# Substitutions in a minibinder against an Anaerococcus cold-shock protein

The target is a cold-shock DNA-binding domain protein from Anaerococcus.

Target sequence: MKMEGKVKFFDNKKGFGFIESESGDYFFHYSEIISDKVYKTIENGARVEFDVKDFGRGDTAFNVKKRS

Starting binder: MREFNVEVEVEEKESDDPNLIIFTADVLIDGKPYVLALFLDKNTDTITIYAIDGKPVRLKVEFNAPIGGKTLELAEEYAEKAIEEFLKVLEEEQ

Here is the predicted structure of the unmutated complex.
Amino acid sequence: MKMEGKVKFFDNKKGFGFIESESGDYFFHYSEIISDKVYKTIENGARVEFDVKDFGRGDTAFNVKKRS
Amino acid sequence: MREFNVEVEVEEKESDDPNLIIFTADVLIDGKPYVLALFLDKNTDTITIYAIDGKPVRLKVEFNAPIGGKTLELAEEYAEKAIEEFLKVLEEEQ
Repeated sequence: MKMEGKVKFFDNKKGFGFIESESGDYFFHYSEIISDKVYKTIENGARVEFDVKDFGRGDTAFNVKKRS
Repeated sequence: MREFNVEVEVEEKESDDPNLIIFTADVLIDGKPYVLALFLDKNTDTITIYAIDGKPVRLKVEFNAPIGGKTLELAEEYAEKAIEEFLKVLEEEQ
């Protein structure tokens, strides 16, 4: 299900971040960042769309994409 | 309760929100690496801590605490509290 939020922080060295949304904070691994760039990074404060899978326990974000 | 060998190193991270102070902690428990993410929210006087093992979040805990000065000391104190809870989780998995 598509959700919207803002990147609360992203740690480039550790490869994870959190997204702040109306329904709470969501963890994401860098591998879930959707980008046409080779290096998958995302800045703090970026507005994003993401999926939350019913089978993924609800606290983890997938397919994280900057809003265009 | 089993005794664990625990090593902790806390580091402050950049935050775009002046009311949100962010730390991470590198944690070794019996030689295995974990990470804590700590969010100190000055608007709500809460400290939220996630324990992370690679991709999955293993534990989320939330504490109420006034957040003023000495935020590194506060982060270290609450990292220890969160680790105590996390050790219970690890012990149950054995």

Every structure here is predicted, and every binding outcome is inferred from those models rather than measured.

## The central strands and a neighbouring loop

The first design makes the binder substitutions T24→E and F39→E, and the predicted effect is strongly negative. In the starting binder, T24 rests against target F9 and K14, while F39 lies against target K8, F9 and F18. The variant has no reliable docked position. Burying carboxylates against aromatic rings is probably costly, though neither substitution is tested alone. The starting binder remains the template, the best design so far, on which the next is built.

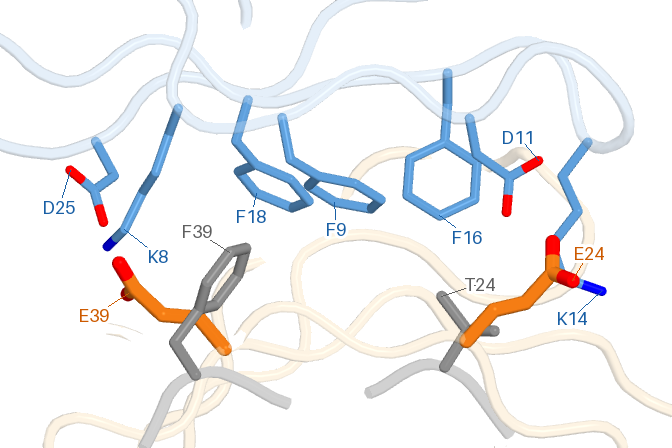
Binder T24→E and F39→E laid onto the template's pose near target F9, K14 and F18, with old side chains gray, new ones orange and target residues blue. Only one of the repeated predictions is pictured each time, with dashes for its possible hydrogen bonds; the discussion ignores those that don't recur across predictions.

Combining K13→I with Y50→E gives a far poorer predicted binder. In the template, K13 forms a salt bridge with target D11, and Y50 touches target F18. The new complex is too uncertain to read, so the lost charge pair, the lost aromatic contact or both could be responsible.

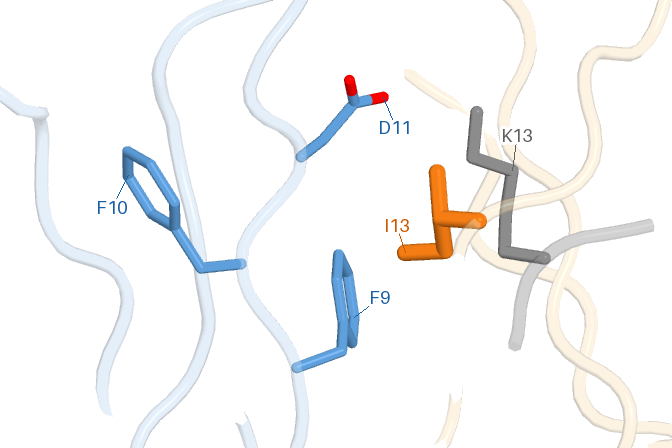
Binder K13→I beside target F9, F10 and D11.

With V35→Y, predicted affinity is about the same. Tyrosine meets target K14 and F16 as valine does, and that lysine gains a salt bridge from binder E11 and a hydrogen bond from binder T24. The site seems to have room for a ring, but the added contacts bring no clear benefit, and the template keeps valine.

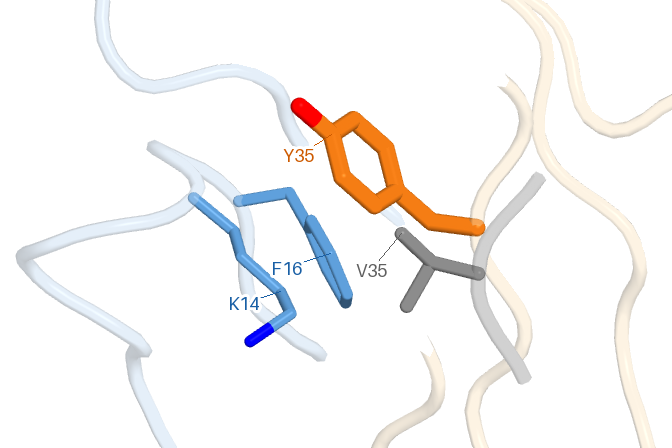
Binder V35→Y beside target K14 and F16.

A37→S is predicted to weaken binding greatly. The binder's alanine sits among target F9, F16 and F18, and with serine the binder cannot be placed confidently. Serine adds only a hydroxyl, but that group would probably give up water here without finding a good hydrogen-bond partner among the rings.

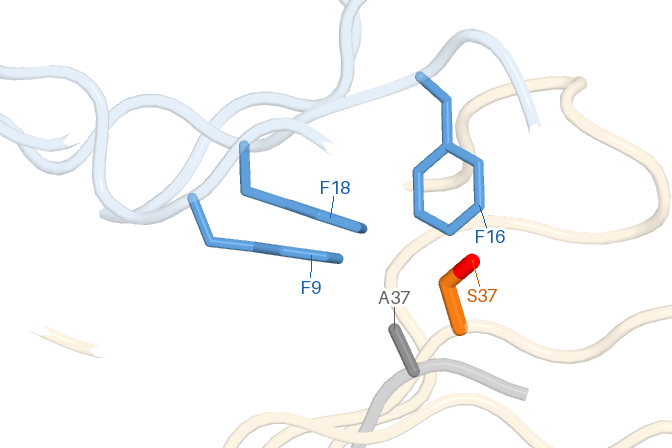
Binder A37→S laid onto the template's pose among target F9, F16 and F18.

The next design carries K13→R and D16→L, and the modelled interaction is essentially unchanged. Arginine preserves the salt bridge to target D11 but also sits near the like charge of target K14. Leucine touches target N44, as aspartate does. The substitutions may each be neutral or may offset one another; neither is kept.

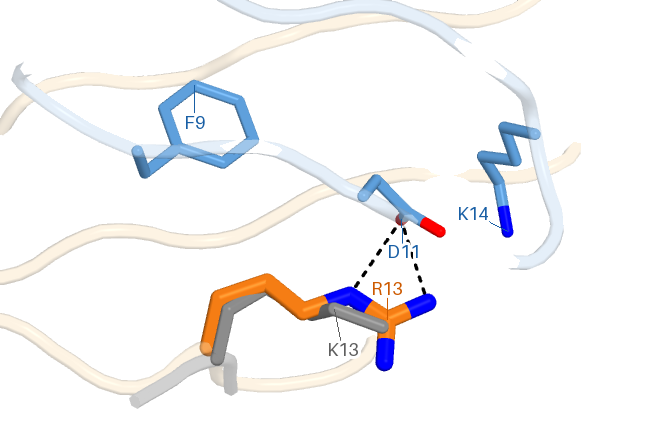
Binder K13→R near target F9, D11 and K14.

With F39→W and Y50→V, predicted affinity is much lower. Both original rings contact target F18, and binder F39 also reaches target K8 and F9. No dependable pose emerges for the variant. Tryptophan may be too bulky or valine too short, which would mean that hydrophobic character alone is not enough.

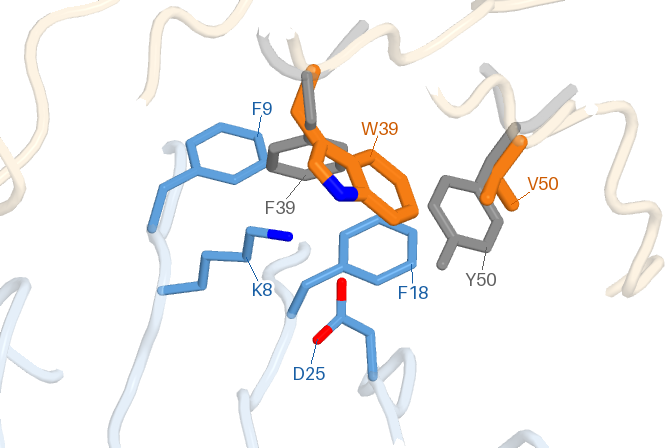
Binder F39→W and Y50→V laid onto the template's pose near target K8, F9 and F18.

D26→P together with V35→T makes a poorer predicted binder. In the template, D26 pairs with the charge of target K14, and V35 lies against target K14 and F16. The variant's placement is uncertain. Proline removes the charge and can disrupt a strand's backbone hydrogen bonds, while threonine adds polarity beside a ring; either could contribute.

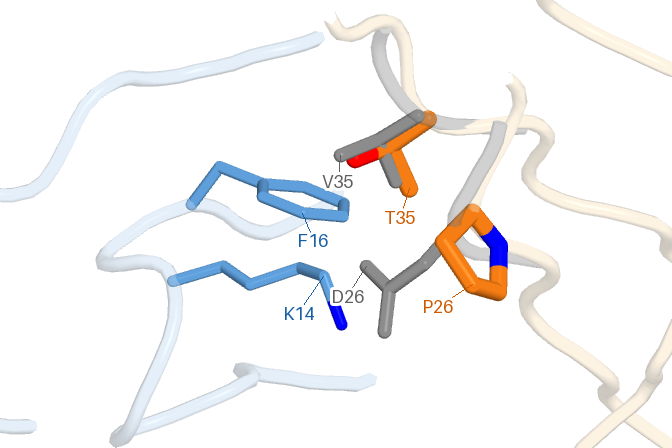
Binder D26→P and V35→T near target K14 and F16.

When F39→V is paired with Y50→M, the modelled interaction gets much weaker. Both binder rings that meet target F18 are gone, and no trustworthy arrangement replaces the old one. Since the replacements are again nonpolar, shape or aromatic character probably matters at one or both positions. The template is still the starting binder.

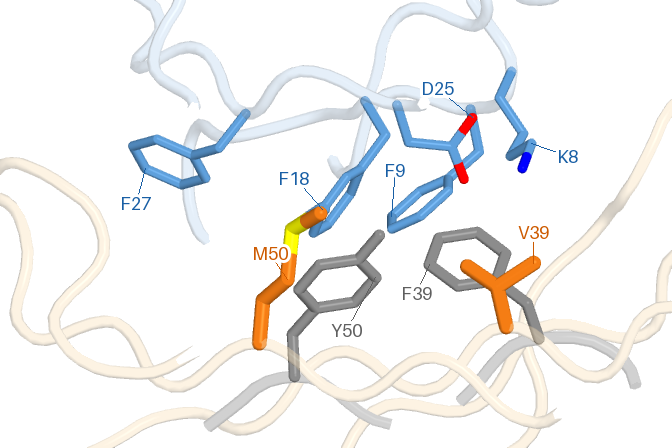
Binder F39→V and Y50→M near target F9, F18 and F27.

## Around target K14, F16 and F27

V35→D with N43→S is predicted to strengthen binding. Aspartate retains valine's contacts with target K14 and F16 and adds a salt bridge to the lysine. Binder position 43, in a loop, makes no consistent target contact before or after. The new charge pair is a tempting explanation, but this design does not isolate it. Both substitutions enter the template.

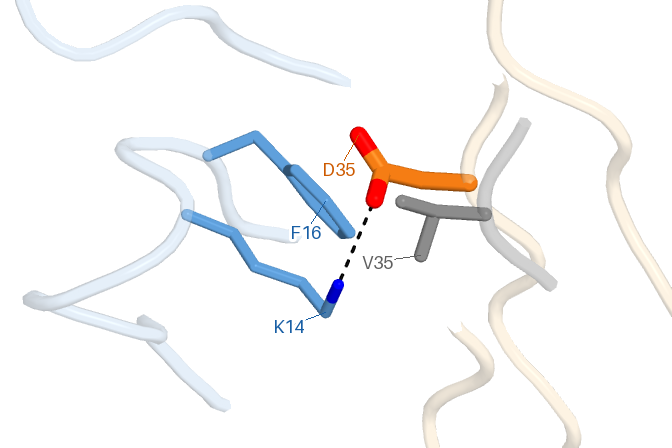
Binder V35→D beside target K14 and F16.

For P56→F, the predicted effect is positive. Proline, in the binder's fifth strand, only grazes target R57, and phenylalanine only brushes target F27. Such marginal contacts do not explain the gain, although replacing proline might let the strand settle more favourably. F56 is carried forward.

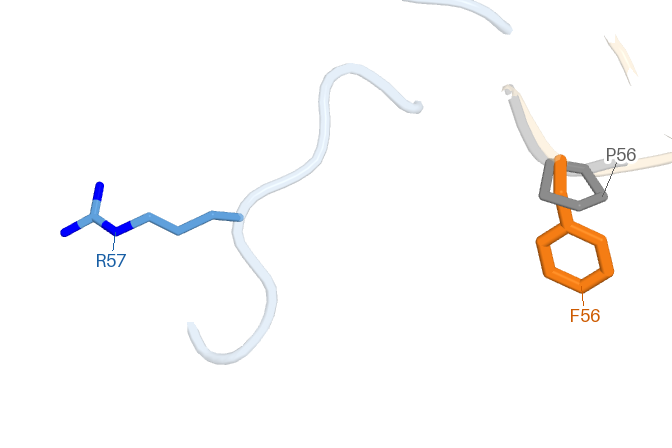
Binder P56→F near target R57.

I52→M is predicted to weaken binding. From the fourth strand, both side chains reach target F16, F18 and F27. With methionine, however, binder D35 loses its packing against target K14, and binder A37 loses contact with target F16. Branched isoleucine may support the local fit better than a longer, flexible chain, and it stays in the template.

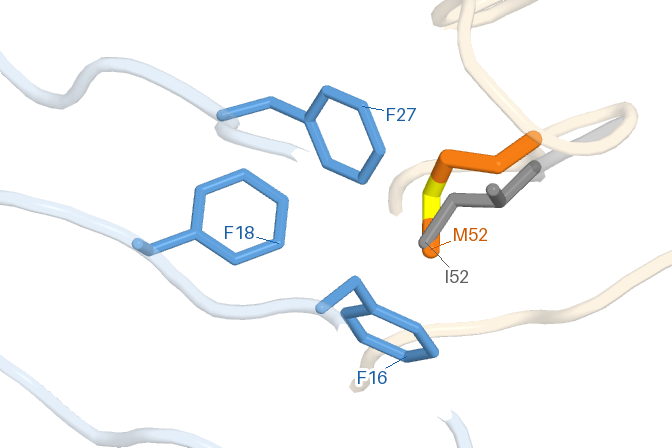
Binder I52→M against target F16, F18 and F27.

## The rim and outlying positions

E3→K leaves predicted affinity about where it was. Neither residue in this binder loop has a lasting contact with the target, which is probably why even a charge reversal matters little. It is not adopted.

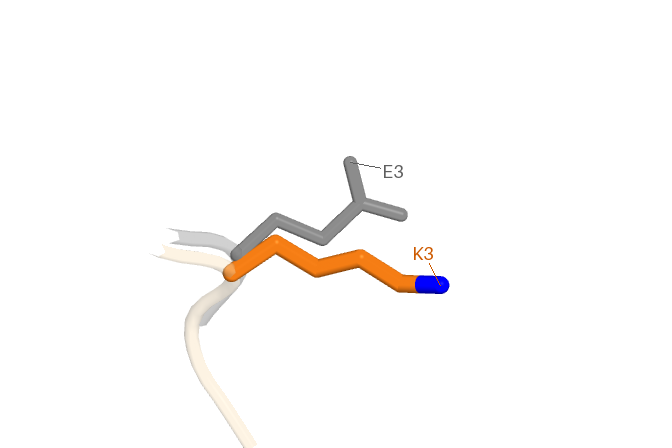
Binder E3→K, with no target residue close enough to draw.

D35→Y yields a comparable predicted binder. Tyrosine gives up the salt bridge to target K14 but still lies against that lysine and target F16. Meanwhile, binder E11 forms a salt bridge and binder T24 a hydrogen bond to the lysine, and binder K13 settles against target D11. These contacts may compensate, so a charge at position 35 appears dispensable. The template retains D35.

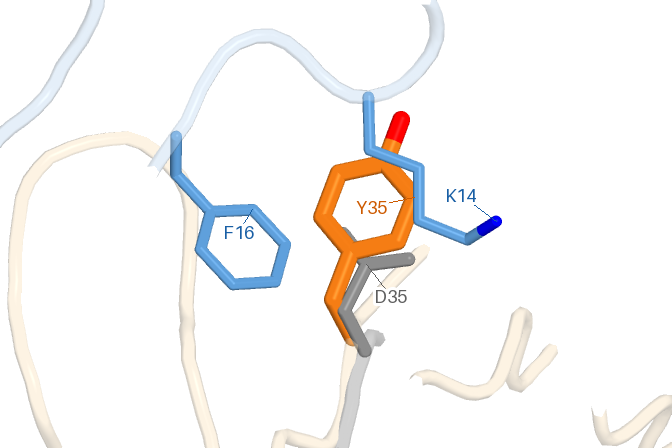
Binder D35→Y beside target K14 and F16.

The predicted effect of L20→D is neutral. Leucine's packing against target K8 becomes a salt bridge, plausibly an even trade because lysine offers both a hydrocarbon stem and a charged tip. Binder A37 also loses target F16, suggesting that this loss alone does not explain the I52→M result. Leucine stays.

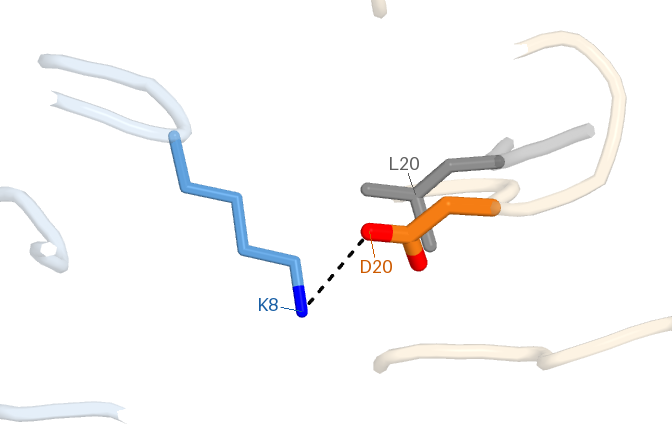
Binder L20→D beside target K8.

With F4→Y and D16→I, predicted affinity is higher. Binder D16 only skims target N44 and G45 in the current template, whereas isoleucine sits against N44. Neither ring at binder position 4 engages the target consistently. Closer loop packing may help, but the substitutions are not separated, and leucine at position 16 brings no gain alongside K13→R. Y4 and I16 join the template.

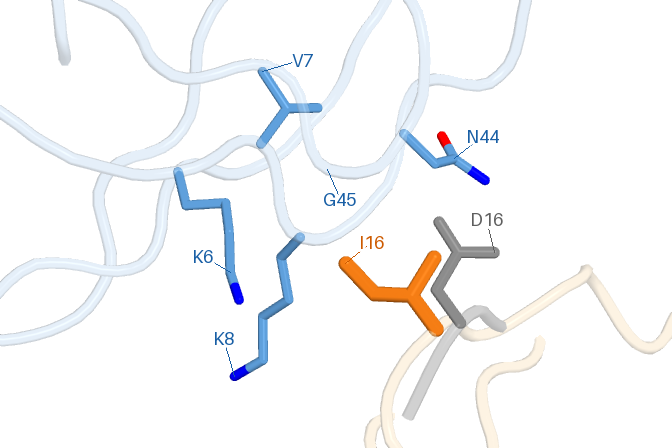
Binder D16→I near target K8, N44 and G45.

After V57→L, the modelled interaction is about as strong as before. Either side chain contacts target F27 from the fifth strand, and binder K13 picks up a contact with target F9. The site seems to tolerate the extra carbon without benefiting, so valine remains.

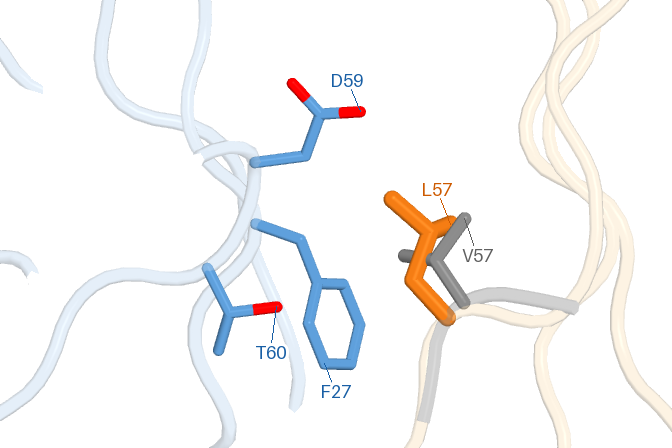
Binder V57→L near target F27, D59 and T60.

## The whole interface

The best design carries F4→Y, D16→I, V35→D, N43→S and P56→F. It is a far better predicted binder than the starting sequence, and its interface is modelled with confidence.

Final binder: MREYNVEVEVEEKESIDPNLIIFTADVLIDGKPYDLALFLDKSTDTITIYAIDGKFVRLKVEFNAPIGGKTLELAEEYAEKAIEEFLKVLEEEQ

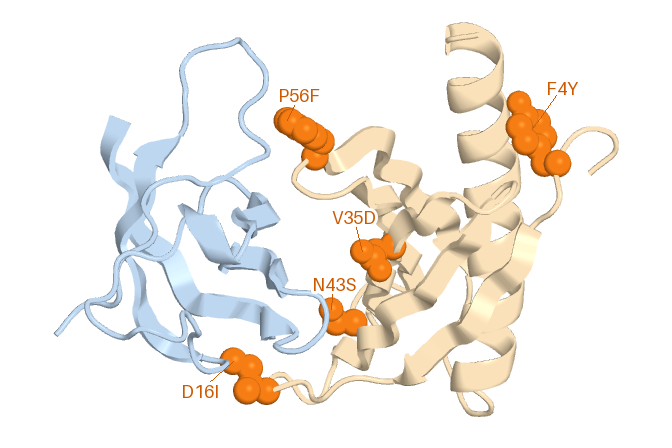
The final complex, with the target pale blue, the binder pale orange and side chains that differ from the start as orange spheres.

The predictions favor a closely fitted, largely nonpolar surface over target F9, F16, F18 and F27. On the binder, that means small alanine at 37, branched isoleucine at 52 and the aromatic pair F39 and Y50, although those rings are changed only in combinations. I22 and T24 cover target F9, and either valine or leucine at 57 suits target F27.

Around this core, the favored designs pair a positive residue at 13 with target D11, pair D26 with target K14, and rest K55 against target H29. There is more latitude here: position 35 accepts aspartate or tyrosine, and position 20 leucine or aspartate. Phenylalanine is preferred to proline at 56, while I16 is supported only together with Y4.

The models argue against serine at 37 and methionine at 52. With less certainty about the individual causes, they also disfavor acidic residues facing the central target rings F9 and F18, reshaping the binder's aromatic pair, and proline at 26 combined with threonine at 35.